# Side-chain variants of a minibinder against an AGL8 homolog

The starting design is a 90-residue minibinder that lays its third strand alongside a strand of the target, with two helices covering the neighbouring surfaces. The target is the Agamous-like MADS-box protein AGL8 homolog from Mesangiospermae, possibly a single domain of it. Nothing here is measured: all structures and effects on binding are computed.

Target sequence: MGRGKIVIQRIDNTTSRQVTFSKRRNGLLKKAKELAILCDAQVGLIVFSSTGKLYEFANNSMRSTIDRYNKIKEENNNMNPMSEVKVT

Starting binder sequence: PSDAELARRFAREHAPRYPGVIEVVLQRDGDRAVLSIAGPRRERGRRPPAALLLVVIERPPRSLRREIREIVRAARAVLRLSGRVRVRVQ

Binder residues Ala50, Leu52, Leu54 and Val56 form backbone hydrogen bonds with target Phe48, Ile46, Gly44 and Gln42, respectively. The binder's first helix sets Phe10 against target Ile66 and Tyr69, while its second runs along the target helix bearing Arg24, Leu28 and Lys31. Each trial is compared with the template, the best design so far.

## 1. D29I and E58A

Under D29I and E58A, predicted affinity hardly moves. In the first strand, isoleucine removes a negative charge near target Glu75, keeps contact with Ile72 and reaches Asn76. The loop alanine gives up a salt bridge to target Arg68. The effects may be small or may cancel.

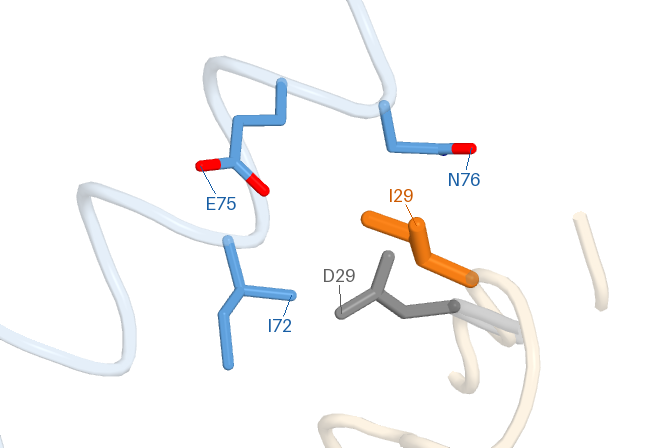
D29I beside target Ile72, Glu75 and Asn76, with the old side chain gray, the new one orange and target residues blue. In every panel, a dashed line is a polar contact in that particular model; the text follows the consensus of the predictions, so the two can differ.

## 2. L52K

The computed verdict on L52K is that it destabilizes binding. This third-strand position keeps its backbone hydrogen bond to target Ile46 but no longer packs against it. Placing a charge in nonpolar surroundings is a plausible cost.

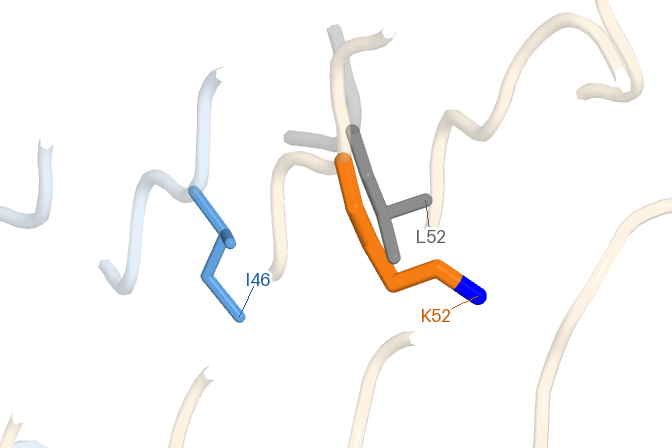
L52K beside target Ile46.

## 3. R80I

R80I is predicted to leave complex formation essentially unaffected. Binder Arg80, in the loop after the second helix, lies against target Arg24. Isoleucine removes the like-charge pairing along with most of the contact, perhaps an even trade.

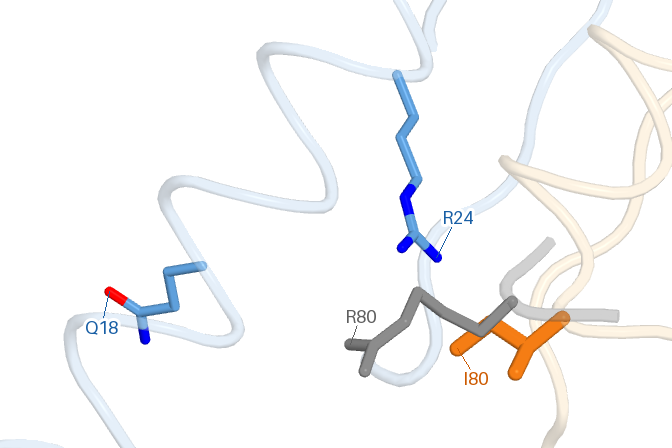
R80I with target Gln18 and Arg24.

## 4. L35R

The L35R variant shows a predicted loss of affinity. The binder's second-strand leucine only grazes the target's own Leu35, and arginine finds no stable partner. The pose shifts, and target Tyr69 loses binder Val34 while gaining binder Glu23. The harm may be indirect, through disturbed packing within the binder.

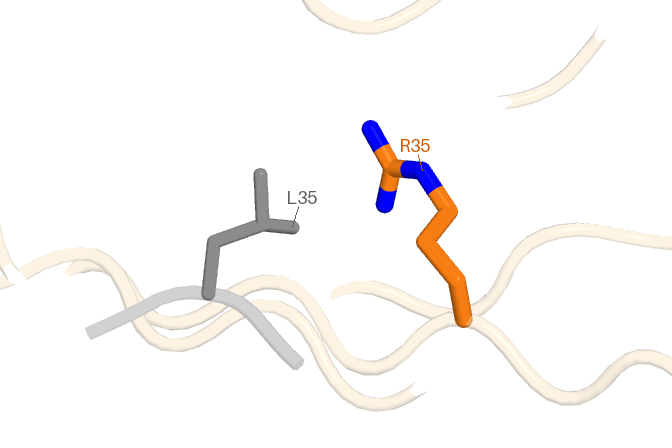
L35R, with the old binder laid onto the new pose and no target residue near enough to draw.

## 5. P49A and L52K

With P49A and L52K, modelled affinity for the target falls. Binder loop position 49 trades target Phe21 for Ser49, and Lys52 again holds target Ile46 through the backbone only. Since L52K is unfavorable alone, it may well account for this result.

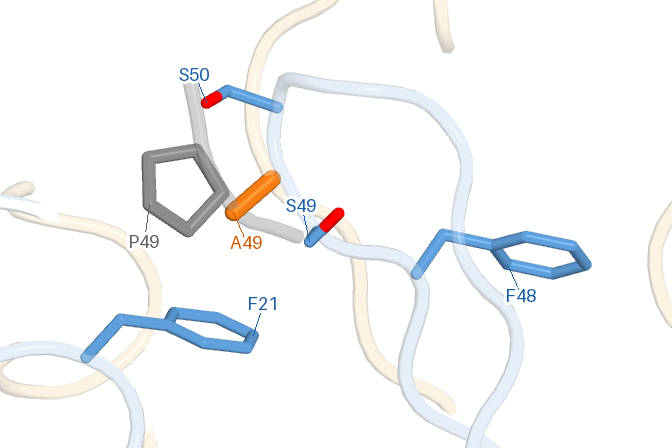
P49A with target Phe21, Phe48, Ser49 and Ser50.

## 6. R17D and P49I

With R17D and P49I, the modelled complex seems about as tightly bound. Binder loop position 17 makes no lasting target contact with either charge. Ile49 leaves target Phe21 for Ser49 and Ser50, suggesting that the proline's aromatic contact is dispensable.

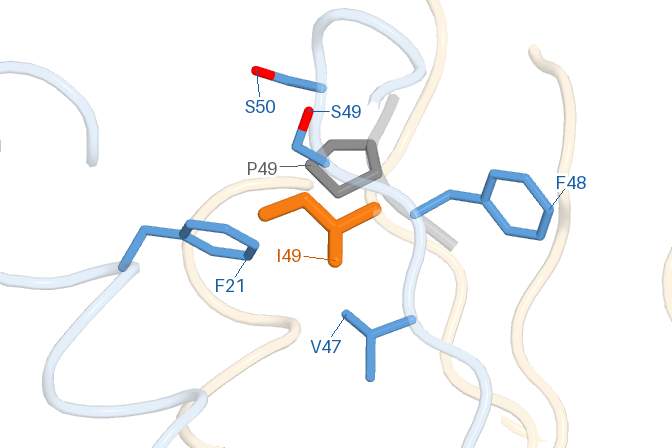
P49I with target Phe21, Val47, Phe48, Ser49 and Ser50.

## 7. E70R and R80L

Under E70R and R80L, computed affinity holds roughly level. The second helix loses its salt bridge to target Lys31, while Leu80 keeps contact with target Arg24 without the repulsion. Binder Ser36 also gains a hydrogen bond to target Tyr69, so gains may offset the loss.

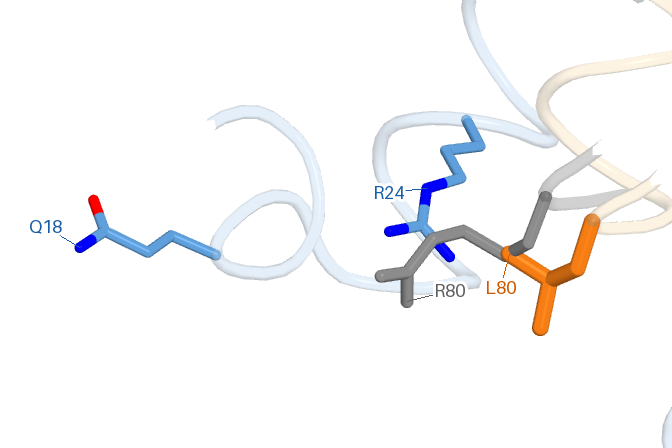
R80L with target Gln18 and Arg24.

## 8. P49L

P49L is judged neutral for binding in the prediction. Leucine only brushes target Phe48, where proline rests on target Phe21, and binder Arg47 leaves target Ser50. These loop contacts appear to contribute little.

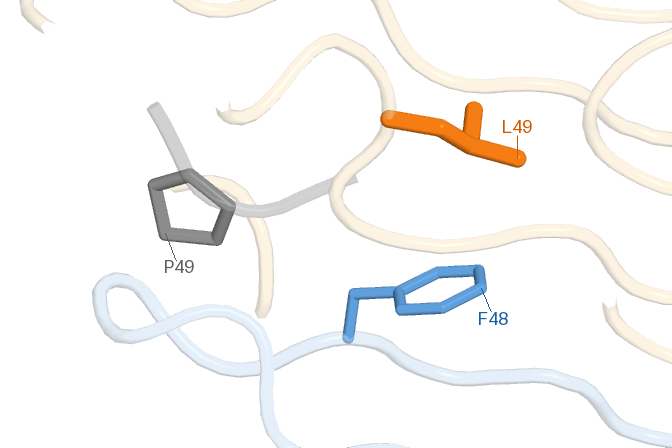
P49L near target Phe48, with the old binder laid onto the new pose.

## 9. E58K

E58K is expected to make little difference to complex formation. The salt bridge to target Arg68 becomes a pairing of like charges. The contacts alone do not explain this tolerance, though water may screen charges on a loop.

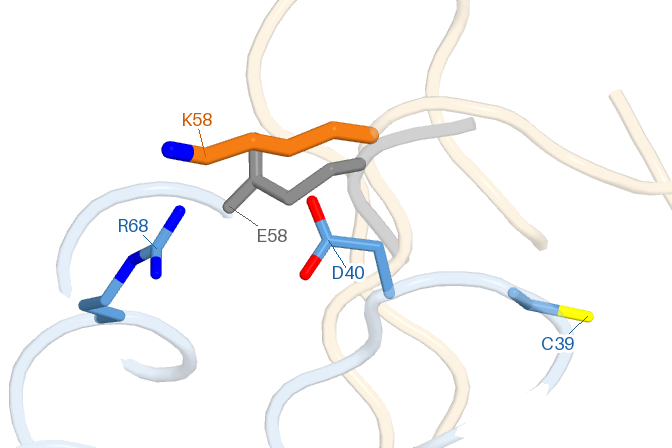
E58K with target Cys39, Asp40 and Arg68.

## 10. P49M

The P49M variant roughly matches the template in predicted affinity. Flexible methionine settles against target Ser49 and Ser50 instead of Phe21, another sign that this loop position needs no exact fit.

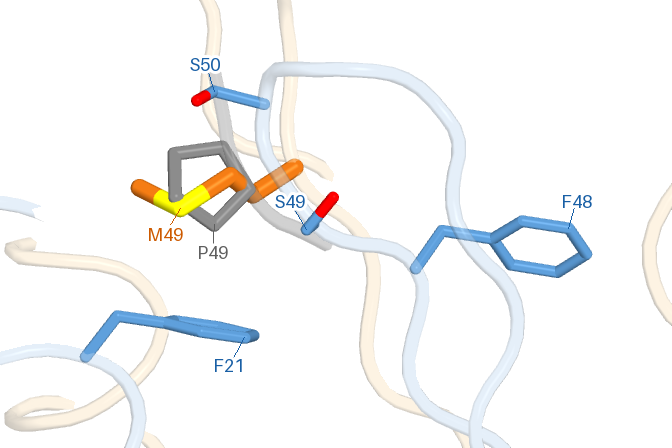
P49M with target Phe21, Phe48, Ser49 and Ser50.

## 11. V55A

With V55A, predicted affinity for the target rises sharply. In the third strand, valine presses on target Leu35 and Val43, whereas alanine scarcely reaches them. The pose shifts: binder Leu53 gains target Ala32 and Val43, and binder Ser36 hydrogen-bonds to target Tyr69, although a few loop and helix contacts lapse.

The branched valine may act as a wedge, so that trimming it lets its neighbours seat better. This variant becomes the template.

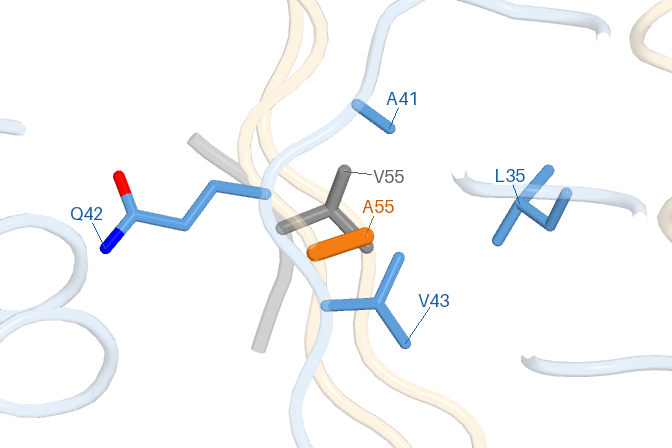
V55A with target Leu35, Ala41, Gln42 and Val43.

## 12. A4Q and E58D

With A4Q and E58D, the computed complex seems about as tight as the new template. Gln4 in the first helix reaches target Leu54, and the shorter Asp58 preserves the salt bridge to target Arg68. Binder Leu52 loses its packing against target Ile46 without evident cost, hinting that lysine's earlier penalty comes mainly from its charge.

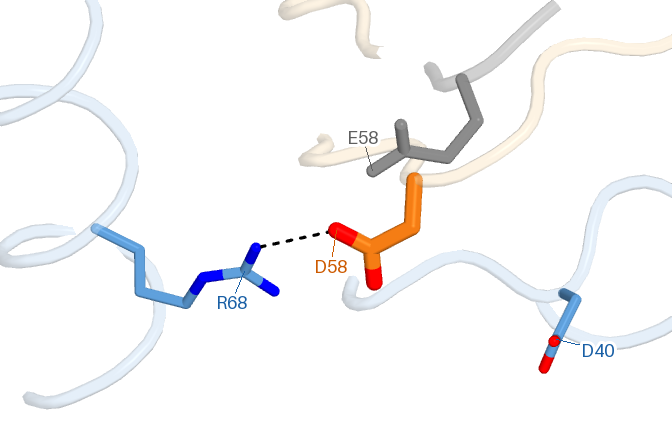
E58D with target Asp40 and Arg68.

## 13. A50T and R84N

Under A50T and R84N, expected affinity is largely unmoved. Threonine, well suited to a strand, keeps the backbone hydrogen bond to target Phe48 and adds packing there. Binder loop position 84 lets go of target Ile8. Together these adjustments bring no clear advantage.

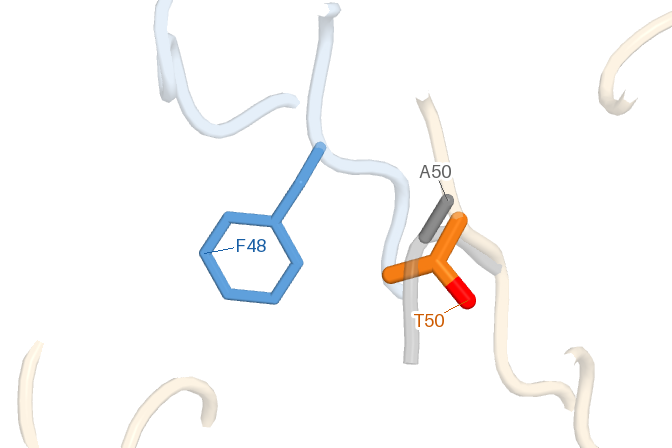
A50T beside target Phe48.

## 14. P49V

For P49V, the predicted verdict is neutral. Proline and valine both merely skim target Phe48 in this template, so there is little interaction to gain or lose.

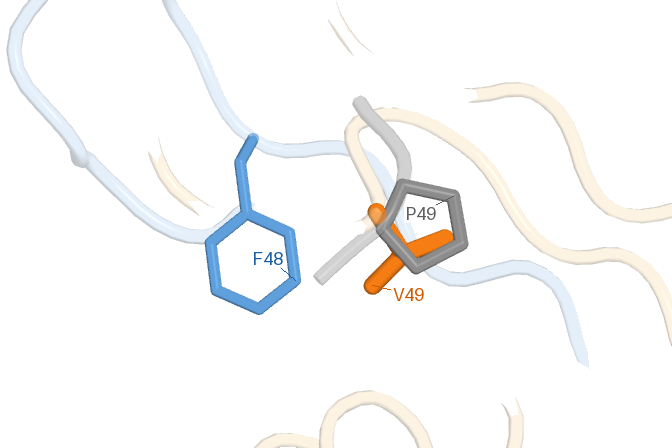
P49V beside target Phe48.

## 15. L54F and A55Q

L54F and A55Q together are predicted to disfavor complex formation. Binder Phe54 keeps its backbone bond to target Gly44 and adds contact with Ile46 and Met62. Binder Gln55 lies against target Leu35, Ala41 and Val43, while binder Leu53 loses Val43 and Ile57 loses Ala41.

Larger side chains may crowd the paired strands, and glutamine brings a polar amide into a nonpolar site. This fits a preference for a small residue at 55, but neither change is tested alone.

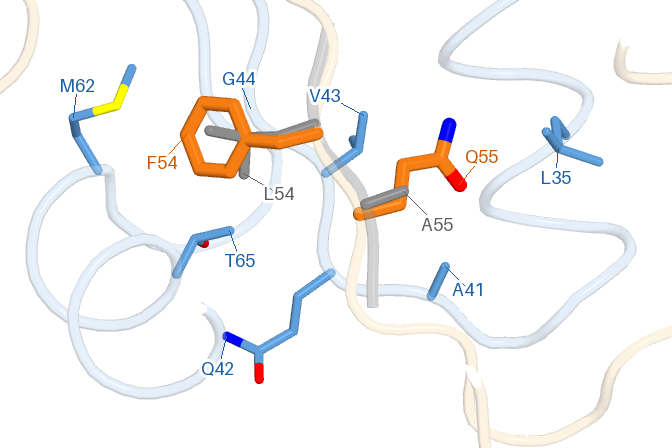
L54F and A55Q with target Leu35, Ala41, Gln42, Val43, Gly44, Met62 and Thr65.

## 16. D29V and R80A

The variant with D29V and R80A is on a par with the template in predicted affinity. Val29 touches target Asn76 as well as Ile72, and Ala80 withdraws from target Arg24. Binder Leu81 picks up target Thr20 and Phe21, while binder Leu54 loses target Thr65. Contact seems redistributed without net benefit.

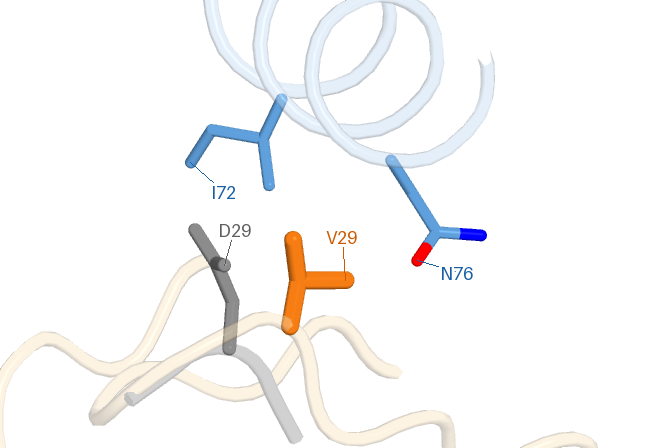
D29V with target Ile72 and Asn76.

## 17. R59L

With R59L, computed affinity stays about where it is. Either loop side chain only grazes target Cys39, with leucine also brushing Asp40, so the new hydrophobic group probably buries little surface.

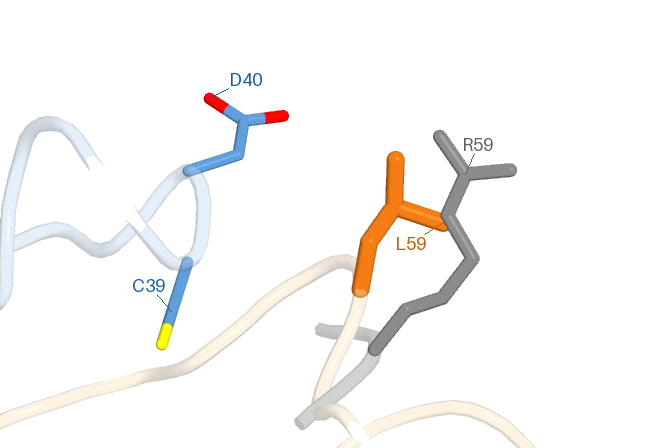
R59L with target Cys39 and Asp40.

## 18. V25D and P48R

With V25D and P48R, the modelled complex seems more tightly bound. In the first strand, Val25 hardly meets target Lys73, whereas aspartate forms a salt bridge with it. Loop residue Arg48 lightly touches target Ser49 and Ser50, where proline has no steady partner. Binder Arg42 also gains target Phe48, and Ala55 settles onto target Val43.

The charge pair is an attractive explanation, but an adjustment of the loop could also contribute, and the two changes are not separated. Both are carried forward.

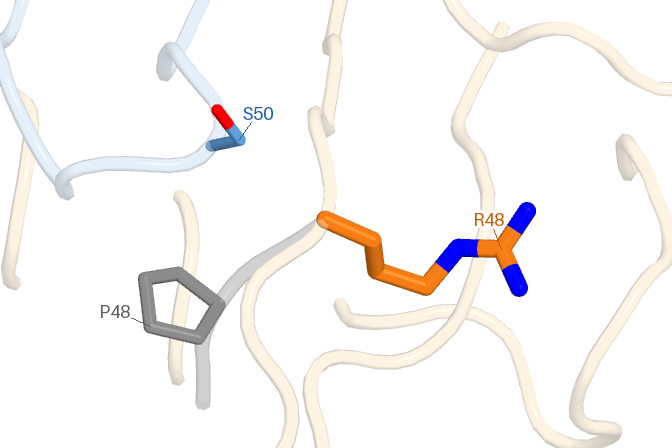
P48R near target Ser50, with the old binder laid onto the new pose.

## The best design and what the target wants

The best design combines V55A, V25D and P48R, and is predicted to bind far better than the start.

Final binder sequence: PSDAELARRFAREHAPRYPGVIEVDLQRDGDRAVLSIAGPRRERGRRRPAALLLAVIERPPRSLRREIREIVRAARAVLRLSGRVRVRVQ

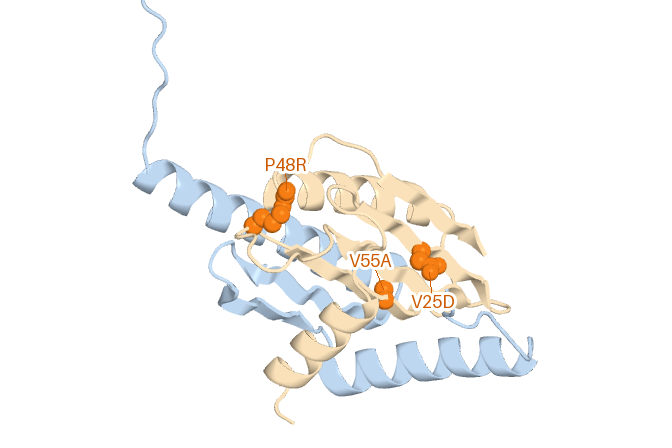
The final complex, with the target pale blue, the binder pale orange and side chains that differ from the start as orange spheres.

The predictions favor a binder whose positions 50, 52, 54 and 56 pair with the target strand from Phe48 to Gln42. Nonpolar side chains surround this pairing: binder Leu53 meets target Ala32, Leu35, Val43 and Leu45, and binder Phe10 and Leu54 cover target Ile66 and Tyr69. Binder Ala74 and Val78 rest on target Leu28. Most of these contacts are seen in the models without being tested individually.

The clearest preference is for a small side chain, alanine, at binder position 55. Aspartate at 25, facing target Lys73, is favored in combination with arginine at 48. Binder positions 29, 49, 58 and 80 accept varied chemistry with little predicted effect. The predictions argue against replacing the binder's leucines at 35 and 52 with positively charged residues, and against enlarging 54 and 55 together, where the paired strands appear to need room to close.